The target was a protein from an Acetobacteraceae bacterium containing a cyanophage Pam3 baseplate plug gp18 domain. Its site combined strand residues, including A4, I73, I75 and Y95, with loop residues, including R57, F59, Q62 and T77. The binder was a nanobody.

Target sequence, possibly a single domain: MSEAFLIPISALSDQKFTLEIQNQKLQLHLRQRKYGLYCDLWINDVLRLAGRLCLDRTFLLQDSTRPLQGDFIFIDTQGQEDPDYSALGERFKLYFQSM

Starting nanobody: QVQLVESGGGLVQPGGSLRLSCAASGSISRYTLMGWYRQAPGKQRELVAHILGNTATHYADSVKGRFTISRDNAKNTVYLQMNSLKPEDTAVYYCNEERLLSGSEAPRPREDFTSWGQGTQVTVSS

Structure prediction before any mutation:
Amino acid sequence: MSEAFLIPISALSDQKFTLEIQNQKLQLHLRQRKYGLYCDLWINDVLRLAGRLCLDRTFLLQDSTRPLQGDFIFIDTQGQEDPDYSALGERFKLYFQSM
Amino acid sequence: QVQLVESGGGLVQPGGSLRLSCAASGSISRYTLMGWYRQAPGKQRELVAHILGNTATHYADSVKGRFTISRDNAKNTVYLQMNSLKPEDTAVYYCNEERLLSGSEAPRPREDFTSWGQGTQVTVSS
């Protein structure tokens, strides 16, 4: 059934990292801006998200998941606030939840 | 609609154990965050533990190592095993269910996507 696992991230205002999930190459770029944390995301070097605002308890890729079977989600472990760079990885955790 | 009913609370001596249950009636989406919160008299409600999927757990620092959250999907039930109980654990314990949102559901408020139980009292006293 559905499984979820933690994506390690750092409390940085700008970070870019590569993941392999379901034999797909992913790259995420998280950047803090004035109005929130934004994500650019590539699957197999094809840009799927450009400047997606990251929201608490809201799936990140939504309709752009293919070929992934699953999606990313931020969870505020201390409240229901949208993620902010200063507490990424501890208060604001990123998960991948498979289908 | 989902209704949540907590059970298993009671009076216990320090060092004791209790197991709380949260039974859900109705249909629960497989993409939900289930959690336990508690509220002591005069204090704000605080997160105790939550579980995403079957195994992605998180615990408040004050309960880590003593409490375990688990989920039985066949019974639509979430458990909180509480060991080594302390007087500081005295509170009303609430189960909640939060539906995870797609982009089309992203507009707030969050209350439309959260269900709470009525709570069960846990008292730790000699």

All structures and outcomes here came from model predictions, and none from experiments. Numbering runs sequentially along each chain, without an antibody numbering scheme. Every replacement was made in the nanobody, and each variant was built on the running best and compared with it.

## Variant 1: H58E and E98Y

H58 in CDR2 rested against target T77. E98 in CDR3 formed a salt bridge with target R57 and a hydrogen bond to Q80. With H58E and E98Y together, the nanobody was predicted to bind worse.

E58 gained a salt bridge to target K93 and a hydrogen bond to Y95, while Y98 still touched R57 but lost both polar bonds. That loss may have outweighed the gain, though neither replacement was tested alone.

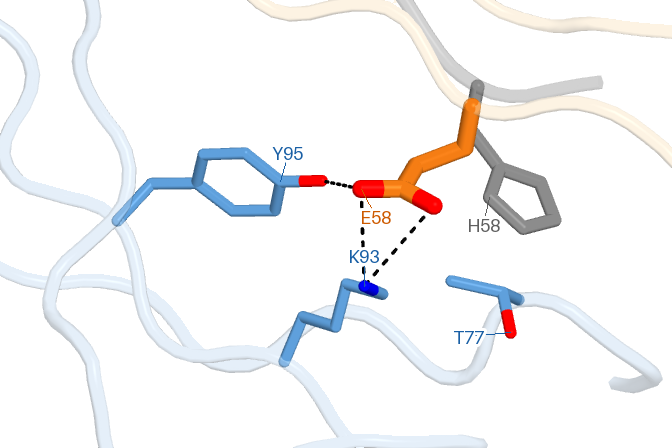
H58E beside target T77, K93 and Y95, with the old side chain gray, the new one orange and target residues blue. Throughout, dashed lines are the polar contacts of just the one model drawn; only those that persist from model to model count as bonds in the text.

## Variant 2: L100R

L100 in CDR3 lay against target R57, F59 and I73. Replacing it with arginine gave what was expected to be a far weaker binder.

No reliable pose emerged. Arginine probably suited this spot poorly because it brought a positive charge onto hydrophobic side chains and next to another arginine.

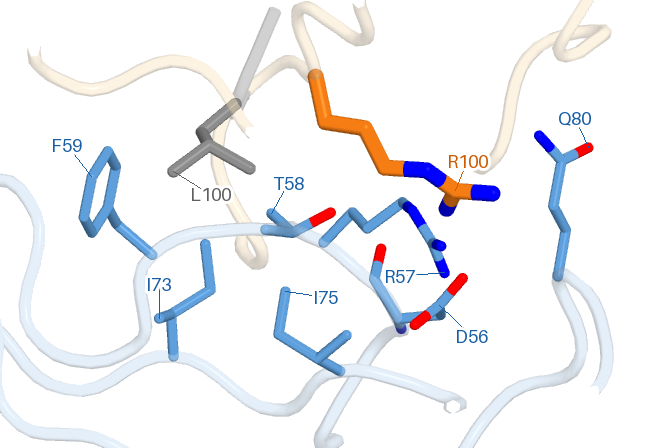
L100R overlaid on the earlier pose, near target R57, F59 and I73.

## Variant 3: N54G

N54 in CDR2 only grazed target S2 and E3. The N54G variant was predicted to bind about as well, so the starting design remained the running best.

Glycine grazed the same residues, and binder H58 picked up a contact with target K93. The asparagine side chain had apparently contributed little.

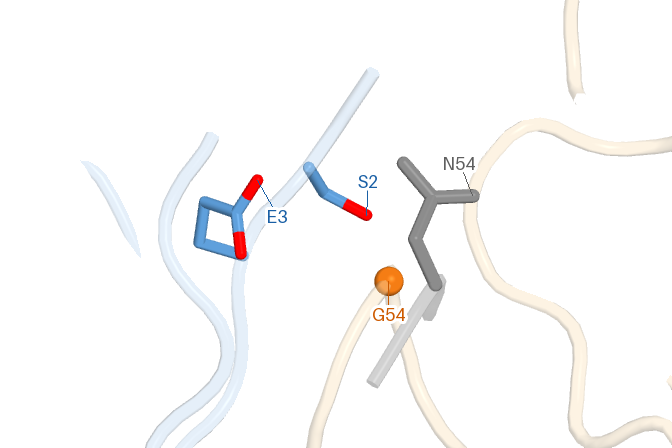
N54G near target S2 and E3.

## Variant 4: L33R, T55I, L101K and S102K

L33 in CDR1 contacted target R57 and I75, and T55 in CDR2 brushed E3 and A4. In CDR3, L101 made backbone-to-backbone hydrogen bonds with target R57 and F59 and touched T58, while S102 skimmed T58 and Q62. Predicted binding was far worse after the four replacements.

The complex could not be placed with confidence. L33R plausibly set a positive charge against target R57 and I75, but its effect could not be separated from the others.

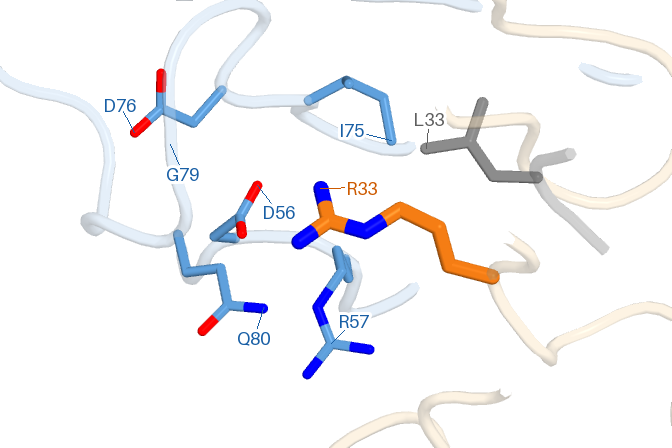
L33R with target residues including D56, R57 and I75.

## Variant 5: H50E, L52I, G53Q and L100F

In CDR2, H50 touched target T77, L52 covered A4, Y95 and Q97, and G53 lay just within reach of S2 and Q97. L100 sat on target R57, F59 and I73. This combination was expected to be a much weaker binder.

It yielded no trustworthy pose. Three established packing positions had changed at once, leaving the cause unresolved.

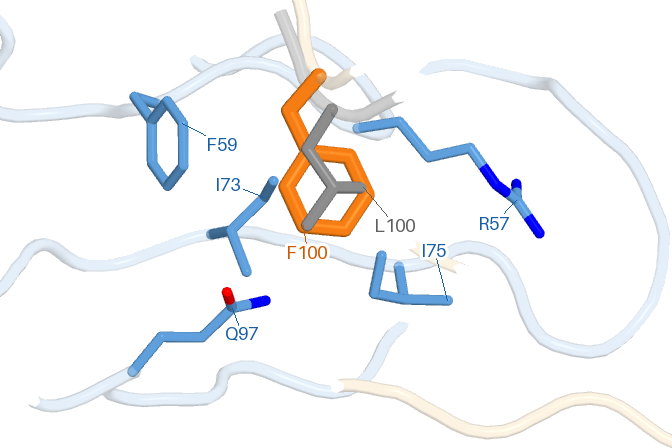
L100F among target R57, F59, I73, I75 and Q97.

## Variant 6: G53S and H58Q

G53 had only a glancing contact with target S2 and Q97, and H58 leaned on T77. Exchanging them for serine and glutamine left predicted binding essentially unchanged, and the pair was not kept.

S53 touched target E3 and hydrogen-bonded to Q97. Q58 contacted target T77 and K93 and hydrogen-bonded to Y95. Such bonds may have done little more than replace bonds to water.

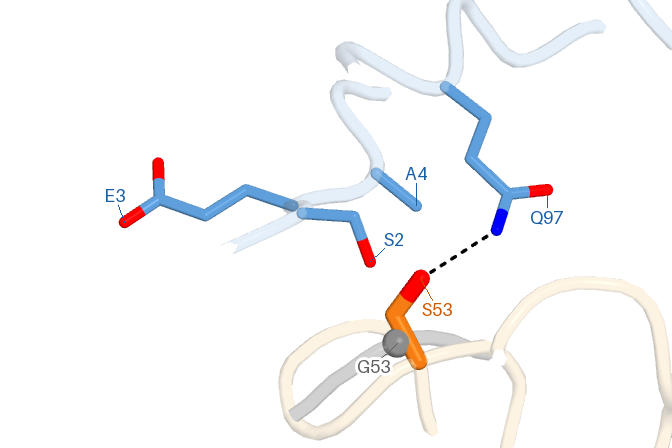
G53S beside target S2, E3, A4 and Q97.

## Variant 7: G103Y

G103 in CDR3 offered only a backbone hydrogen bond to target Q62. With tyrosine there, the nanobody was predicted to bind better and became the running best.

Y103 kept that bond, packed against target R52, L55, T58 and Q62, and hydrogen-bonded to the backbone of L53. Its ring probably covered surface that glycine had left bare, while its hydroxyl could supply the polar link.

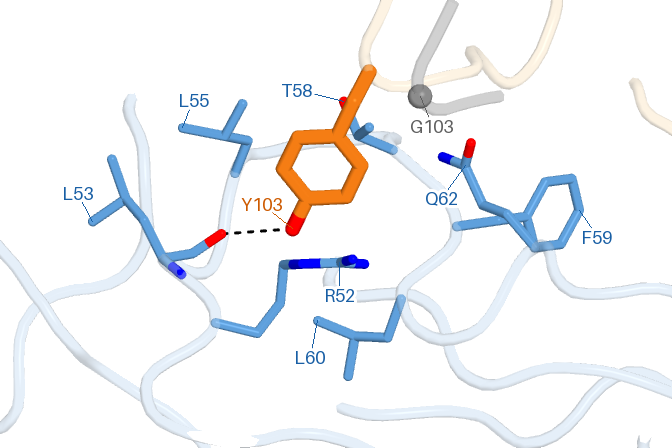
G103Y among target R52, L53, L55, T58 and Q62.

## Variant 8: Y31R, A56R, E98D and Y103S

Y31 in CDR1 lay on target F59 and M99, and A56 in CDR2 on A4 and Y95. E98 paired with target R57 and Q80, and Y103 occupied the patch around L55. The variant replacing all four was predicted to bind far worse.

No dependable pose was found. Losing two aromatic rings and putting arginine in an alanine's space could each have mattered.

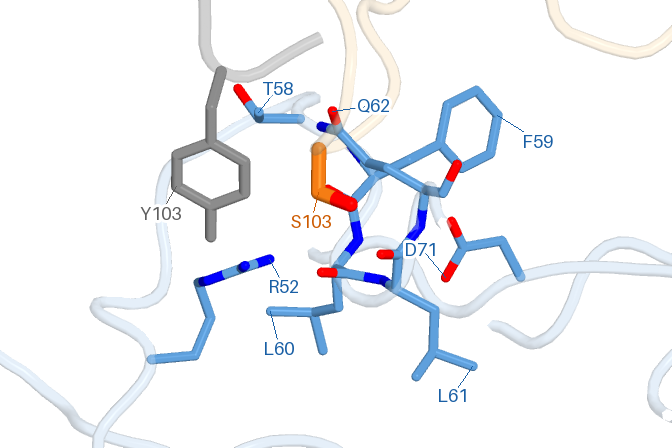
Y103S overlaid on the earlier pose, near target R52, T58 and Q62.

## Variant 9: L100F

L100, still against target R57, F59 and I73, was replaced by phenylalanine alone. The variant was expected to be neither stronger nor weaker as a binder, and leucine stayed.

F100 retained those contacts and also reached target I75. The spot seemed to accept a larger hydrophobic group without rewarding it, so L100F alone was unlikely to explain variant 5.

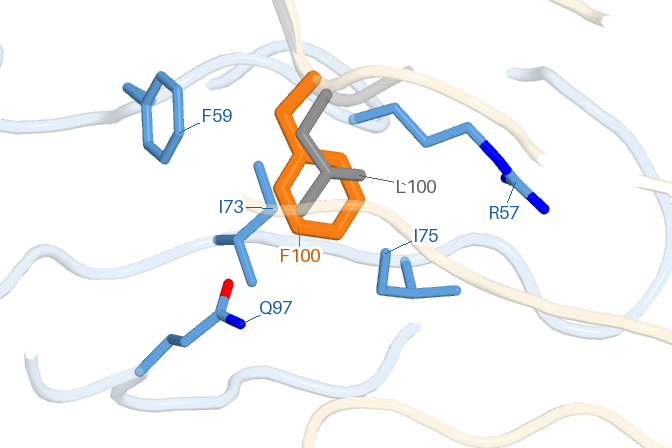
L100F with target R57, F59, I73, I75 and Q97.

## Variant 10: N54V, L101Q, Y103E and R110H

N54 now touched target M1, L101 bonded to the backbone of R57 and F59, and Y103 covered the L55 patch. R110 in CDR3 formed a salt bridge and a hydrogen bond with target D56, touched Q80 and sat near the like-charged R57. Together, the replacements were predicted to weaken binding.

Q101 preserved the backbone bonds, and binder S104 gained one to target Q62. However, V54 and E103 made only faint contacts, and H110 retained just target Q80. Losing the tyrosine's packing was a likely contributor, alongside the lost salt bridge.

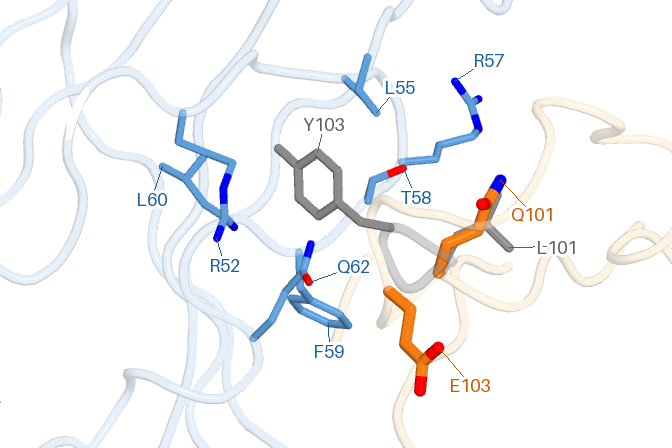
Y103E and L101Q near target L55, R57, T58, F59 and Q62.

## Variant 11: N54S

N54, in contact with target M1, was shortened to serine. Predicted binding held about level, and the replacement was not adopted.

S54 lightly brushed target M1, S2 and E3. As in variant 3, this side chain seemed dispensable.

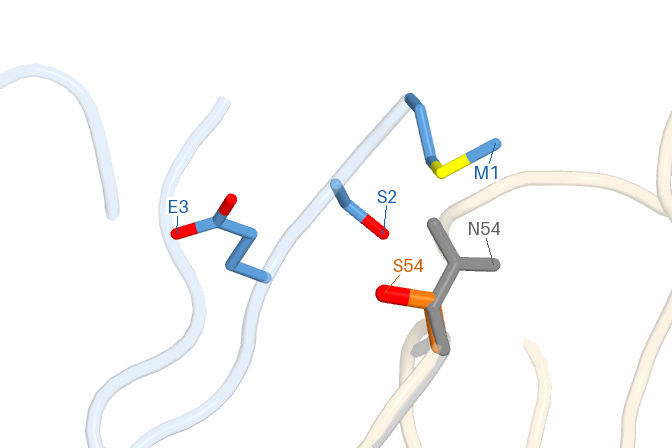
N54S beside target M1, S2 and E3.

## Variant 12: N54G and P109S

N54 touched target M1, whereas P109 in CDR3 had no stable contact with the target. Glycine and serine at these positions made for an expected weaker binder.

G54 grazed target S2 and E3, S109 made no lasting contact, and binder R110 no longer lay close to target R57. These contacts did not explain the result. Since N54G had been neutral earlier, the proline may have helped shape CDR3.

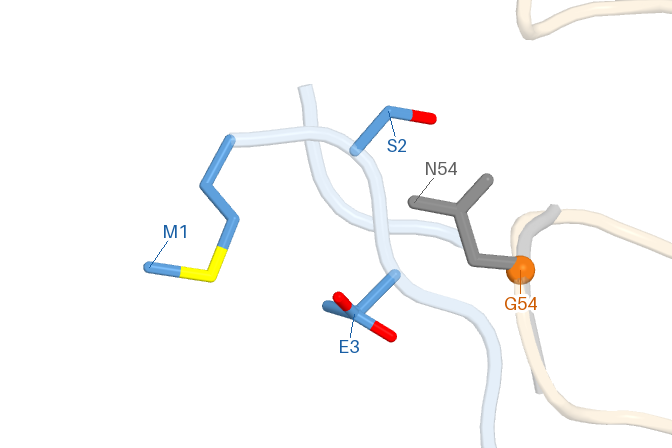
N54G with target M1, S2 and E3.

## Variant 13: E98Q and P107G

E98 held its salt bridge to target R57 and hydrogen bond to Q80, while P107 in CDR3 had no persistent target contact. The double replacement was predicted to bind better, and both changes were carried forward.

Q98 packed against target R57 and hydrogen-bonded to it, and G107 stayed clear of the target. A negative charge at position 98 thus appeared unnecessary. Glutamine may have been cheaper to bury, or glycine may have relaxed the loop, but neither was isolated.

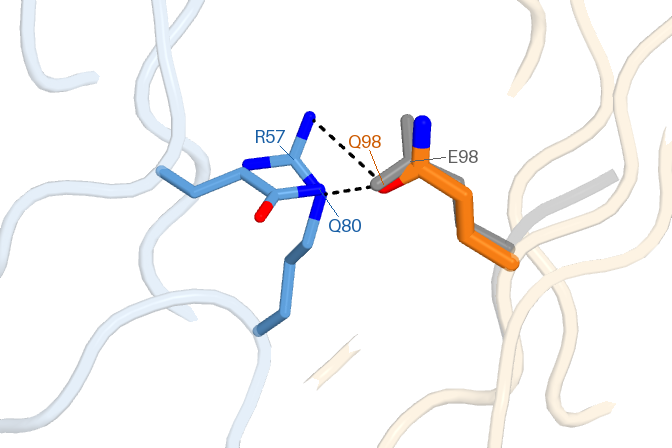
E98Q near target R57 and Q80.

## Variant 14: Y103S and R110P

Y103 spanned target R52, L53, L55, T58 and Q62, and R110 engaged D56 and Q80. With serine and proline in their places, the nanobody was expected to be a weaker binder.

S103 kept only its packing and hydrogen bonding with target Q62, and P110 scarcely reached Q80. The result fitted the tyrosine's value in variant 7, although proline also removed a salt bridge and may have distorted the loop.

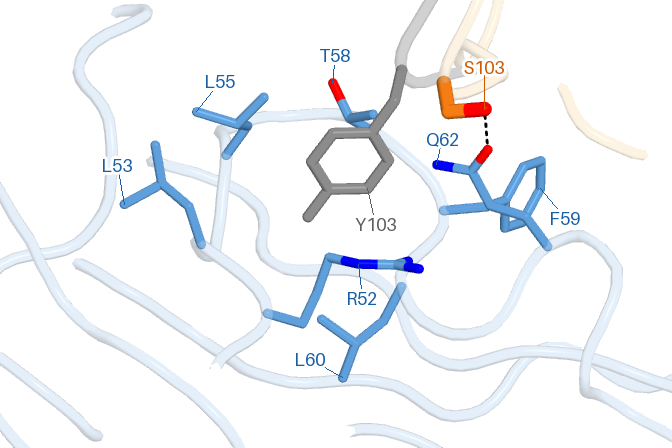
Y103S near target R52, L53, L55, T58 and Q62.

## Variant 15: R30E, L52H, L100D and L101K

R30 in CDR1 made a backbone hydrogen bond to target Q97, and L52 lay on A4, Y95 and Q97. L100 packed against target R57, F59 and I73, next to the backbone bonds of L101. This variant was predicted to bind much worse.

Its pose could not be established. Aspartate at hydrophobic position 100 was a reasonable suspect, as was histidine at 52, but blame could not be assigned.

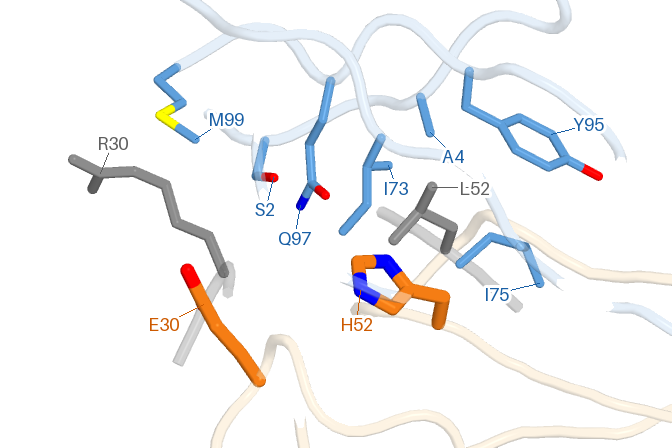
L52H and R30E with target residues including A4, Y95 and Q97.

## Variant 16: I28T, N54G, L101V and S102R

I28 in CDR1 made no regular target contact, and N54 now hydrogen-bonded to the backbone of target S2. L101 bonded to the backbone of target R57 and F59, and S102 skimmed T58 and Q62. The variant was expected to be a stronger binder and became the running best, with all four replacements.

R102 packed against target Q62 and formed a salt bridge with D63. V101 kept the backbone bonds and the contact with target T58, G54 grazed S2, and T28 remained uninvolved. Binder R110 lost its salt bridge to target D56. The new charge pair was the most visible explanation, though it was not tested alone.

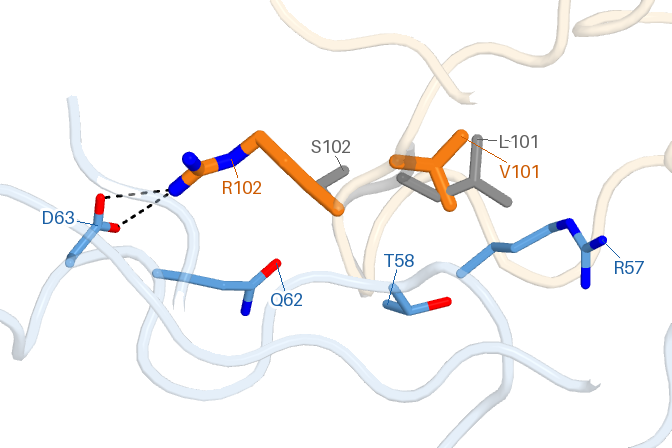
L101V and S102R beside target R57, T58, Q62 and D63.

## Variant 17: L100Q

L100, packed against target R57, F59 and I73, was replaced by glutamine. The nanobody was predicted to bind worse, so leucine was retained.

Q100 made no consistent contact, and the pose shifted. Binder Y31, H50 and A56 lost their contacts with target F59, T77 and A4, respectively. Binder L33 gained target R57 and I73, and binder Y37 hydrogen-bonded to R57. Even an uncharged polar residue seemed unable to replace this hydrophobic anchor.

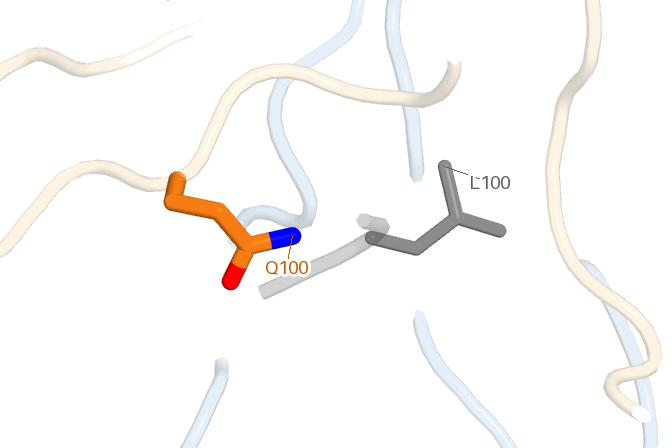
L100Q, with the old binder overlaid on the new pose.

## What the predictions favored

The overall best was variant 16, carrying I28T, N54G, E98Q, L101V, S102R, G103Y and P107G. It was predicted to bind far better than the starting nanobody, with a confidently modelled interface.

Final nanobody: QVQLVESGGGLVQPGGSLRLSCAASGSTSRYTLMGWYRQAPGKQRELVAHILGGTATHYADSVKGRFTISRDNAKNTVYLQMNSLKPEDTAVYYCNEQRLVRYSEAGRPREDFTSWGQGTQVTVSS

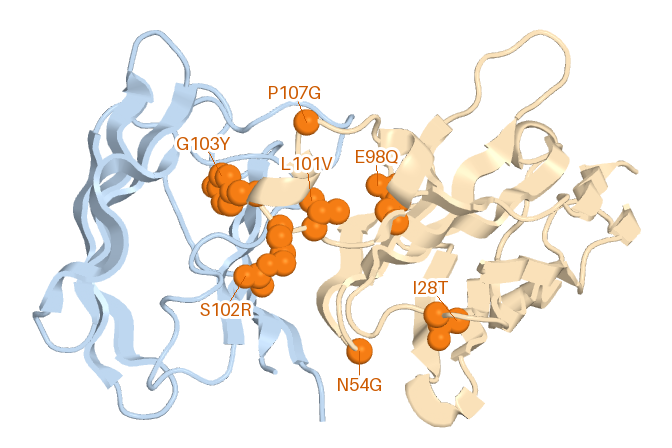
The final complex, with the target pale blue, the nanobody pale orange and side chains that differ from the start as orange spheres.

The predictions favored a binder anchored by CDR3. Position 100 needed a hydrophobic side chain, leucine or phenylalanine, against target F59 and I73. Tyrosine at 103, on the patch around target L55, gave the only improvement traced to a single replacement. Position 101 supplied backbone bonds to target R57 and F59 with leucine, valine or glutamine. Glutamine at 98 facing target R57 and arginine at 102 facing target D63 both belonged to favored combinations.

Around that core, the best design kept Y31 on target F59, L33 on I75, L52 and A56 on A4 and Y95, and H50 and H58 on T77. Position 54 tolerated small residues, and extra hydrogen bonds from 53 and 58 brought no predicted gain. The predictions argued against polar or charged residues at 100 and against giving up Y103. Less directly, they disfavored replacing P109 or introducing charges at the hydrophobic contacts of CDR1 and CDR2.